# Designing a nanobody against a Streptococcus FabZ family protein

The target was a 3-hydroxyacyl-ACP dehydratase FabZ family protein from Streptococcus.

Target sequence: MDKISMIDNIIYLDTHRIITERRLTMSEDVFGDHFPLFPVLPGVLLLEMISQSLTLFLASFQFPNFFELNFEKVKFQNYARPGDCLKAEIVLKKETIKEYTFSADIKTDTKSIAKIKKIKIIKKGY

Starting nanobody, numbered sequentially along the chain: EVQLVESGGGLVQPGGSLRLSCAASGVISNVLVMGWFRQAPGKGREFVATHLSYGSSDRTNYADSVKGRFTISRDNAGNSVYLQMNSLRAEDTAVYYCLFVTWRGGGPWGYDDYWGQGTQVTVSS

Backbone model:
Amino acid sequence: MDKISMIDNIIYLDTHRIITERRLTMSEDVFGDHFPLFPVLPGVLLLEMISQSLTLFLASFQFPNFFELNFEKVKFQNYARPGDCLKAEIVLKKETIKEYTFSADIKTDTKSIAKIKKIKIIKKGY
Amino acid sequence: EVQLVESGGGLVQPGGSLRLSCAASGVISNVLVMGWFRQAPGKGREFVATHLSYGSSDRTNYADSVKGRFTISRDNAGNSVYLQMNSLRAEDTAVYYCLFVTWRGGGPWGYDDYWGQGTQVTVSS
């Protein structure tokens, strides 16, 4: 069974941020089983988009392997629906000896979908 | 079972050039990243250059200290990665490690990295 990809394209990538893109269509399996008369993307798949975007970022610059990933202060502001083109922007905000801190924002051209003010990634010891 | 085999290191004068090569000894599927990192004596391992391939997206990134002087490339089969190093400086002296990253899907826990044993590059008069 194939894993659901929440990323179609990478719009931008450098050592401090990544921007990814996912177009939602009516034919997505994620809509068919969830509120069929009023399709919305489940919040867990918005978090999966952020996790997959982080994976692309971390892999590209080989940040230390991690034991723990914590999403803090998650806010879901609007529904994501068929026809939306989601852009996820993840920004490296802070690095200490023990952890990395990121922020994340998912939006369309017209509406904010989700914001995460703090994503902590705990560094694994070398 | 996959091993990465690096070659092309050596001693070179400042201003000179070297080409590093890295080949996988087995079949690797789902390669997400190919790249090069380096470690100078007494320092941590640092990013040099990576090539990310995901879907139809390809992204190449360089450390600021090597941009314009180093070029990463790969063969068409995707089993080998190269680093062309021009205008070498003393500060480029390090052990250079090649990196392949594979990704099975999911979040940060779902990728695997493969490292070579390293090849020494020494830039000295």

All structures and outcomes described here were predicted by a model and, though plausible, have not been verified by experiment.

## The CDR loops against the target's helix and N-terminal segment

Step 1 combined p.Gly55Lys in the binder's CDR2 with p.Gly107Leu and p.Trp109Arg in CDR3. Gly55 had no stable contact, the Gly107 backbone hydrogen-bonded to target Thr55, and Trp109 lay against target Phe66, Phe67 and Glu68. The set was expected to enhance affinity and became the parent sequence, the basis for further changes.

Lys55 hydrogen-bonded to target Ser5 and the Ile7 backbone and touched Asp8. Leu107 met target Ser51 and Thr55, while Arg109 found no steady partner. The gains apparently outweighed the lost tryptophan contacts, though no single change could be credited.

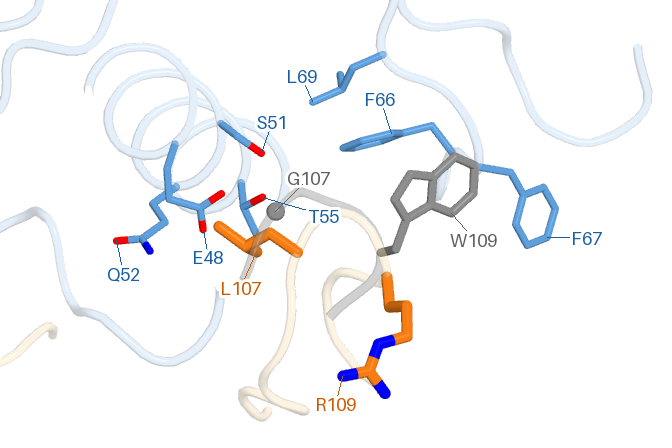
Binder changes p.Gly107Leu and p.Trp109Arg, with old side chains in gray, new ones in orange, and target residues including Ser51, Thr55 and Phe66 in blue. Each close-up shows one of several predicted models, with close polar atoms joined by dashes; some don't hold up in repeat predictions, and the text doesn't count them.

Step 2 made p.Val33His in CDR1, where valine rested on target Ala59 and Ser60. This was expected to reduce affinity greatly and was discarded. No reliable pose emerged, perhaps because histidine was too large and polar to sit so near the helix.

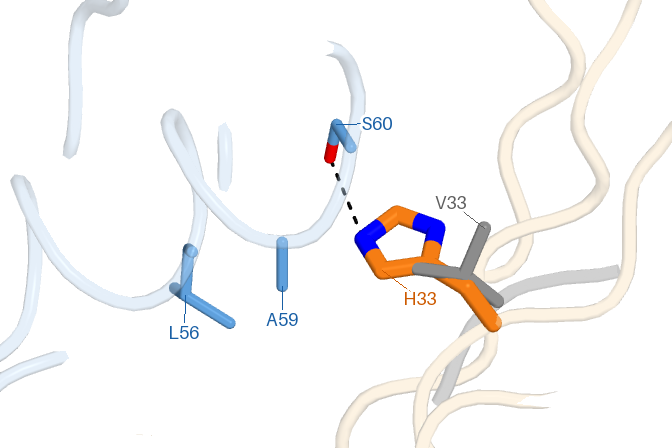
Binder p.Val33His beside target Leu56, Ala59 and Ser60.

Step 3 paired p.Thr50Ser with p.Tyr54His in CDR2. Thr50 touched target Ser60 and hydrogen-bonded to its backbone, while Tyr54 hydrogen-bonded to target Ser5 and covered Ile7, Ile10 and Leu56. A large reduction in affinity was expected, so the parent sequence stayed. The binder could not be placed with confidence. Both changes removed hydrophobic surface, and either might have been responsible.

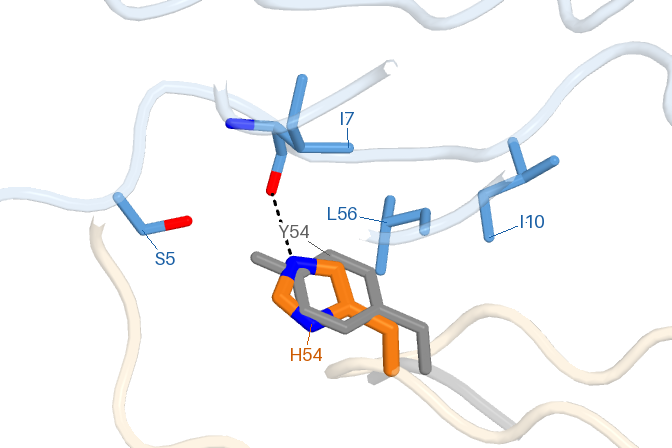
Binder p.Tyr54His with target Ser5, Ile7, Ile10 and Leu56.

Step 4 introduced p.Thr50Arg, p.Lys55Arg and p.Leu107His. The old residues contacted, respectively, target Ser60; target Ser5, Ile7 and Asp8; and target Ser51 and Thr55. The trio was expected to reduce affinity sharply and was dropped.

Arg55 preserved the lysine's contacts, and Arg50 kept the hydrogen bond to target Ser60 while reaching Phe61 and Gln62. However, His107 only grazed the target, and binder Phe37 and Phe47 both lost target Phe61. New polar contact probably could not repay the lost packing.

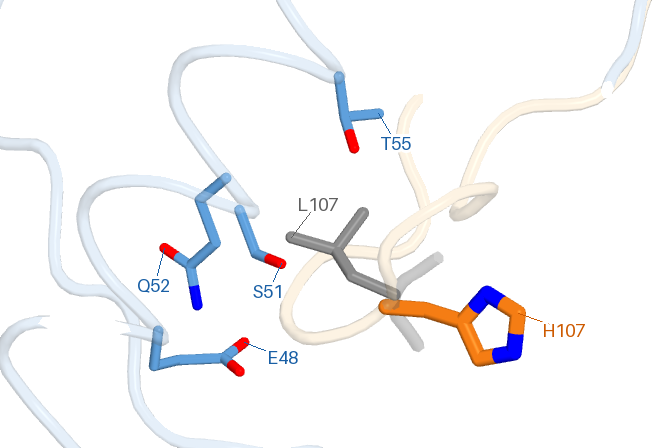
Binder p.Leu107His near target Glu48, Ser51, Gln52 and Thr55.

Step 5 tested p.Tyr54Leu alone, replacing the residue that contacted target Ser5, Ile7, Ile10 and Leu56. Expected affinity was much reduced, and tyrosine was retained. Leucine still reached target Ile7 and Ile10, but the pose shifted and binder Phe37 left target Phe61 and Gln62. The broad aromatic ring may have helped orient the whole binder.

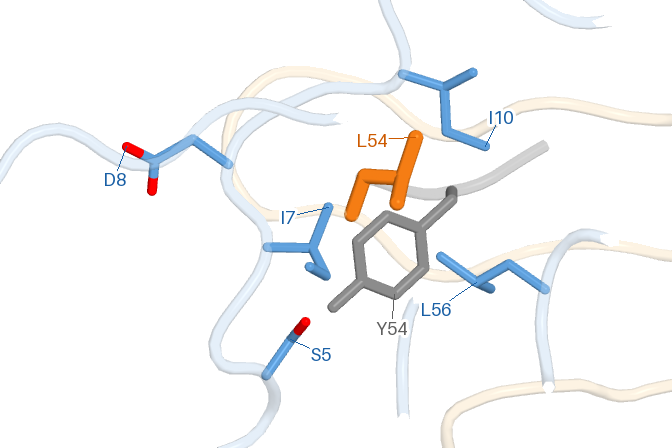
Binder p.Tyr54Leu among target Ser5, Ile7, Ile10 and Leu56.

## CDR3 at the end of the target's helix

Step 6 applied p.Gly110Leu to a residue that only brushed target Thr55. Affinity was expected to stay about the same, and the change was not kept. Leucine made no lasting contact, so its extra bulk presumably went unused.

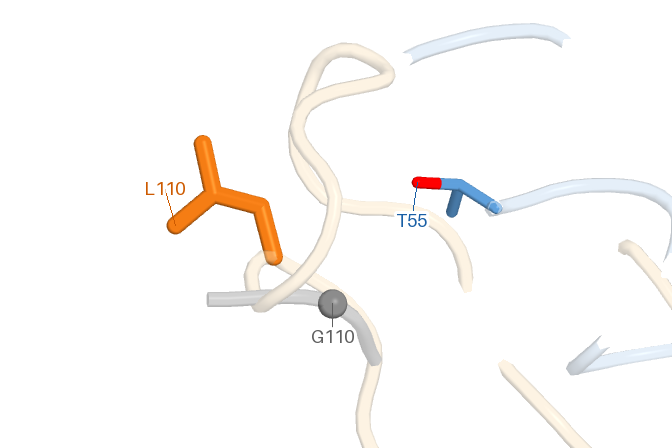
Binder p.Gly110Leu near target Thr55.

In step 7, p.Val101Thr replaced a valine at the fringe of target Ala59 and Gln62. With little difference in affinity expected, the parent sequence stood. Threonine hydrogen-bonded to target Gln62, but such a bond may merely replace one with water.

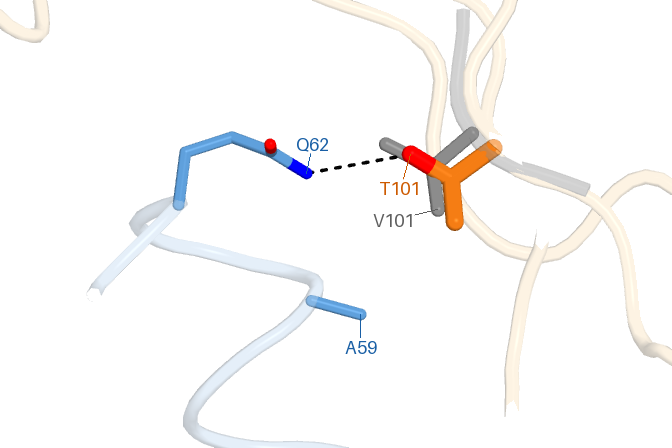
Binder p.Val101Thr beside target Ala59 and Gln62.

Step 8 joined p.Leu52Ser in CDR2 with p.Tyr111Leu. Leu52 nestled against target Ile10 and Leu13, while Tyr111 touched target Leu58 and Ala59 and hydrogen-bonded to the Phe63 backbone. The pair was expected to reduce affinity severely and was rejected. No dependable pose was found. Serine offered less hydrophobic surface and leucine lacked the tyrosine hydroxyl, so either loss could have mattered.

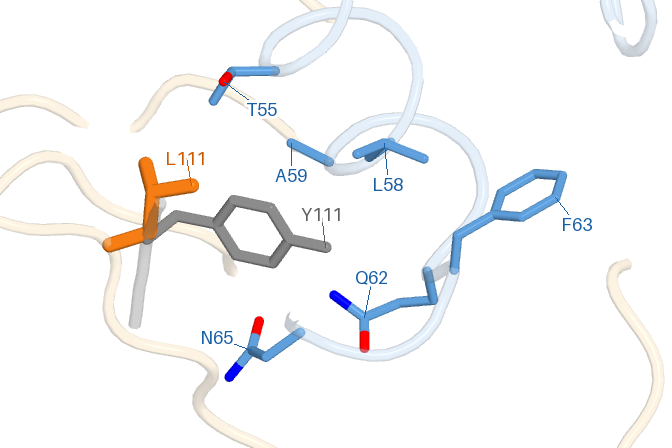
Binder p.Tyr111Leu, laid onto the parent's pose, with target Leu58, Ala59 and Phe63.

Step 9 made p.Tyr111Arg, again replacing the partner of target Leu58, Ala59 and Phe63. The change was expected to enhance affinity and entered the parent sequence. Arginine kept the hydrogen bond to the target's Phe63 backbone and lay along Ala59 and Asn65, while binder Leu107 gained target Leu56. A long, flexible hydrogen-bond donor seemed to suit this junction of helix and loop.

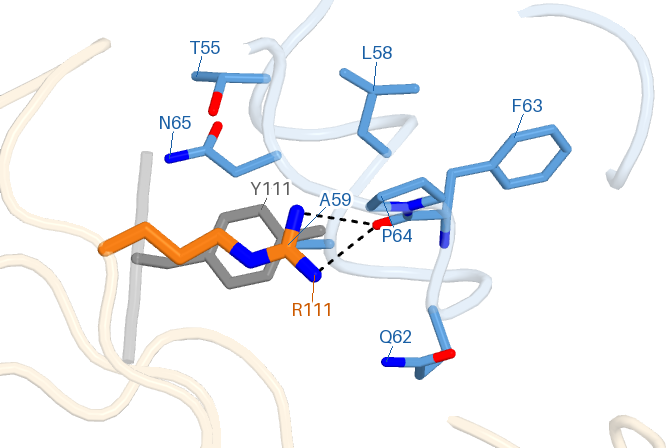
Binder p.Tyr111Arg with target Ala59, Phe63 and Asn65.

## Between the target's strand and helix

Step 10 combined p.Leu52Ile, at the contact with target Ile10 and Leu13, and p.Gly106Ser, at a position without a steady partner. The pair was expected to leave affinity essentially unchanged and was set aside. Ile52 kept target Ile10 and traded Leu13 for Leu56, plausibly an even hydrophobic exchange. Ser106 remained unengaged.

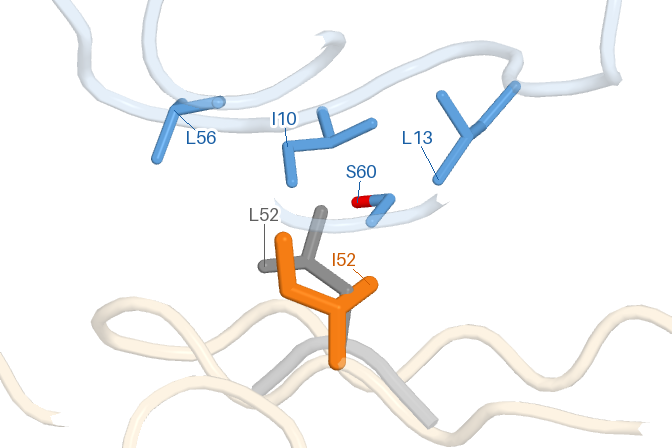
Binder p.Leu52Ile among target Ile10, Leu13 and Leu56.

Step 11 brought together p.Leu52Phe, p.Arg109Trp and p.Asp113Lys. Leu52 touched target Ile10 and Leu13, Arg109 sat near the similarly charged target Lys3, and Asp113 skimmed target Gln62. Reduced affinity was expected, and none was adopted.

Phe52 spread over target Ile10, Leu56, Ala59 and Ser60, Trp109 met target Phe66, and Lys113 scarcely reached target Tyr126. The binder shifted, its Val33, Phe37 and Phe47 each losing contact with part of the target. Local gains may thus have cost overall fit.

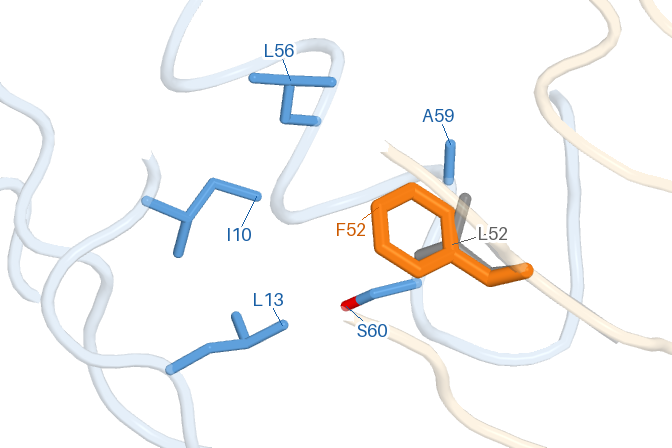
Binder p.Leu52Phe, with the old binder laid onto the new pose, near target Ile10, Leu13, Leu56 and Ser60.

## The CDR3 tip and the target's N-terminus

Step 12 isolated p.Gly106Ser, where glycine had no persistent contact. No appreciable effect on affinity was expected, so glycine stayed. Serine lightly brushed target Asp2 and Lys3, probably too loosely to matter.

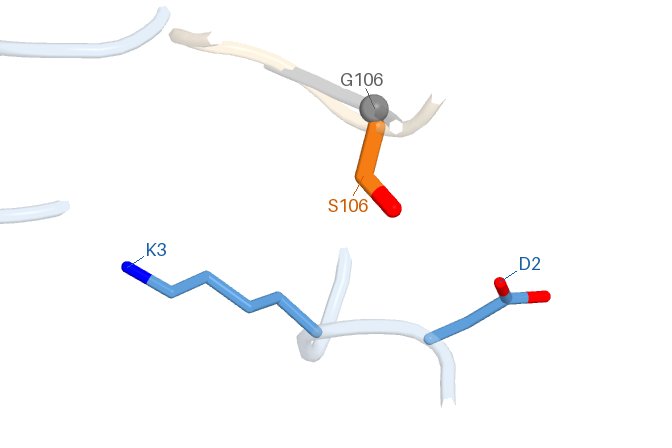
Binder p.Gly106Ser near target Asp2 and Lys3.

Step 13 coupled p.Trp103Leu with p.Pro108Leu. Trp103 by then had no stable partner, whereas Pro108 rested on target Ser51, Thr55 and Phe66. Together they were expected to enhance affinity, and both joined the parent sequence.

Leu103 stayed unengaged, but Leu108 fitted against target Asp2, Glu48, Ser51, Gln52 and Phe66, its backbone hydrogen-bonding to Asp2. Replacing proline frees a backbone NH, which might have helped, although neither change was tested alone.

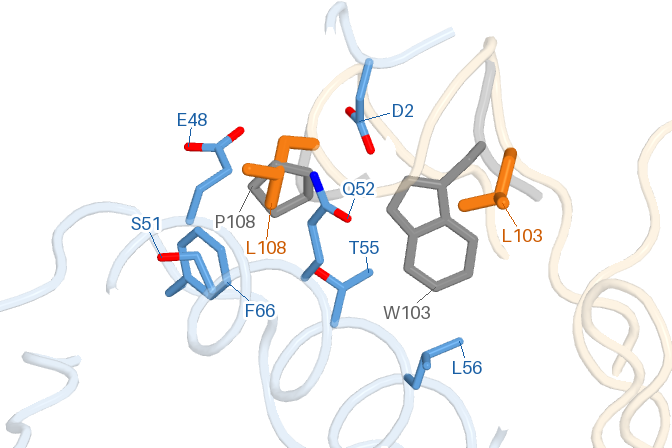
Binder p.Pro108Leu and p.Trp103Leu with target Asp2, Glu48, Ser51, Gln52 and Phe66.

## Contacts with the target's backbone

Step 14 tried p.Arg111Phe, where arginine touched target Ala59 and Asn65 and hydrogen-bonded to the Phe63 backbone. This was expected to reduce affinity, and arginine remained. Phenylalanine touched only target Thr55. Unlike tyrosine and arginine, its side chain could not donate a hydrogen bond, a likely reason for the loss.

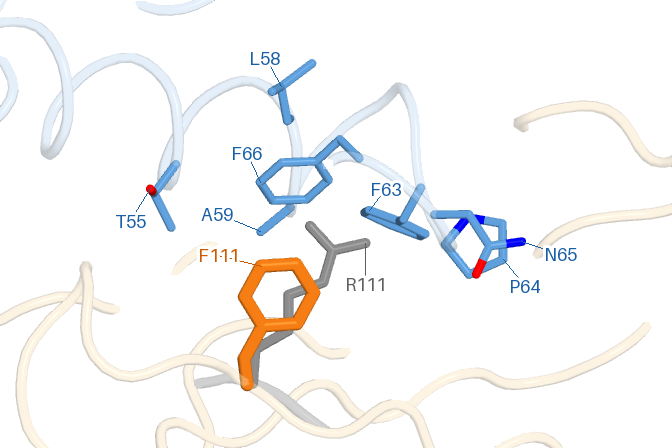
Binder p.Arg111Phe with target Thr55, Ala59, Phe63 and Asn65.

Step 15 made p.Ser57Gly in CDR2, where serine lay against target Ile10 and hydrogen-bonded to its backbone. A steep reduction in affinity was expected, and the change was abandoned. Glycine held no steady contact, and binder Arg59 lost target Leu13. Serine probably pinned the loop to the target's strand, whereas glycine added flexibility.

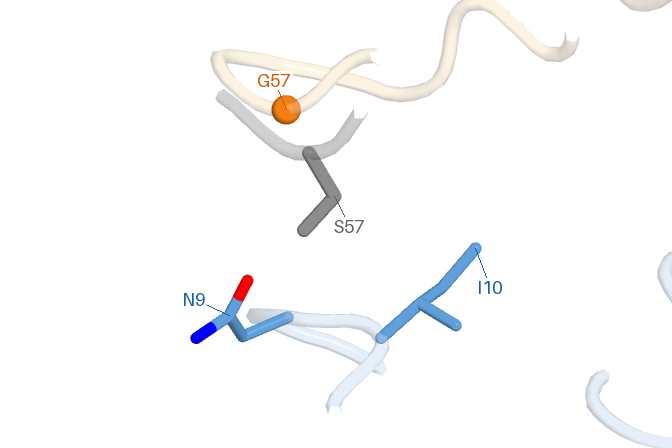
Binder p.Ser57Gly beside target Asn9 and Ile10.

Step 16 combined p.Thr50Arg, p.Gly105Phe and p.Leu107Phe. Thr50 hydrogen-bonded to the target's Ser60 backbone, and Gly105 had no regular partner. Leu107 touched target Gln52, Thr55 and Leu56, its backbone hydrogen-bonding to Asp2 and Thr55. The set was expected to reduce affinity and was not carried forward.

Arg50 again reached target Phe61 and Gln62, and Phe105 met target Lys3, but Phe107 disengaged. As in step 4, binder Phe37 lost target Phe61. Crowding by arginine or a poorly fitting ring at binder position 107 could have explained both results.

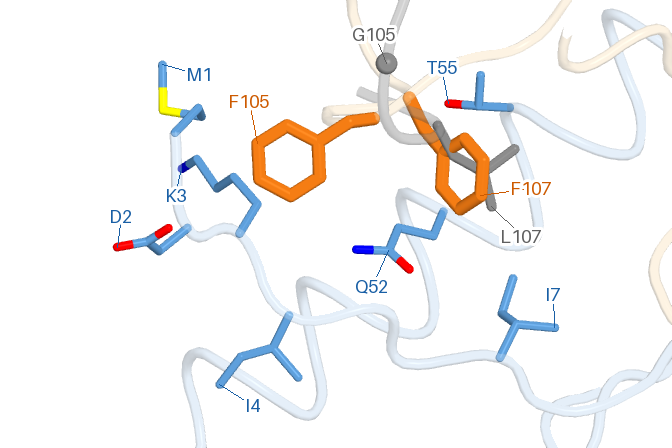
Binder p.Leu107Phe and p.Gly105Phe near target Asp2, Lys3, Gln52 and Thr55.

## The whole interface

The best design came from step 13 and carried p.Gly55Lys, p.Trp103Leu, p.Gly107Leu, p.Pro108Leu, p.Trp109Arg and p.Tyr111Arg. Together these were expected to enhance affinity greatly over the start, and the interface was modelled with confidence.

Final sequence: EVQLVESGGGLVQPGGSLRLSCAASGVISNVLVMGWFRQAPGKGREFVATHLSYKSSDRTNYADSVKGRFTISRDNAGNSVYLQMNSLRAEDTAVYYCLFVTLRGGLLRGRDDYWGQGTQVTVSS

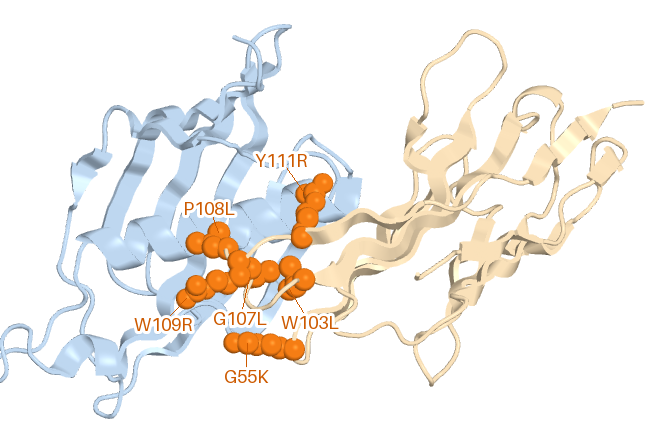
The final complex, with the target in pale blue, the binder in pale orange, and side chains differing from the start as orange spheres.

Along the target's N-terminal segment and strand, the predictions favored a binder with an aliphatic residue at 52, tyrosine at 54, and serine at 57 to hydrogen-bond to the strand's backbone, as binder Arg59 also did. The ring of binder Tyr54 seemed more important than its bond to target Ser5, which the best design lacked.

Along the target's helix and the following loop, they favored the binder's compact Val33, a long hydrogen-bond donor at 111, preferably arginine, and undisturbed packing of framework Phe37 and Phe47 against target Phe61. Binder Thr50, Lys55, Leu107 and Leu108 were also favored, but only on evidence from combined changes.

The predictions argued against binder His33, Leu54, Gly57 and Phe111 and, less certainly, against arginine at 50, serine or phenylalanine at 52, and aromatic rings at 107. Overall, they favored adding contacts without unseating the binder's existing hydrophobic packing.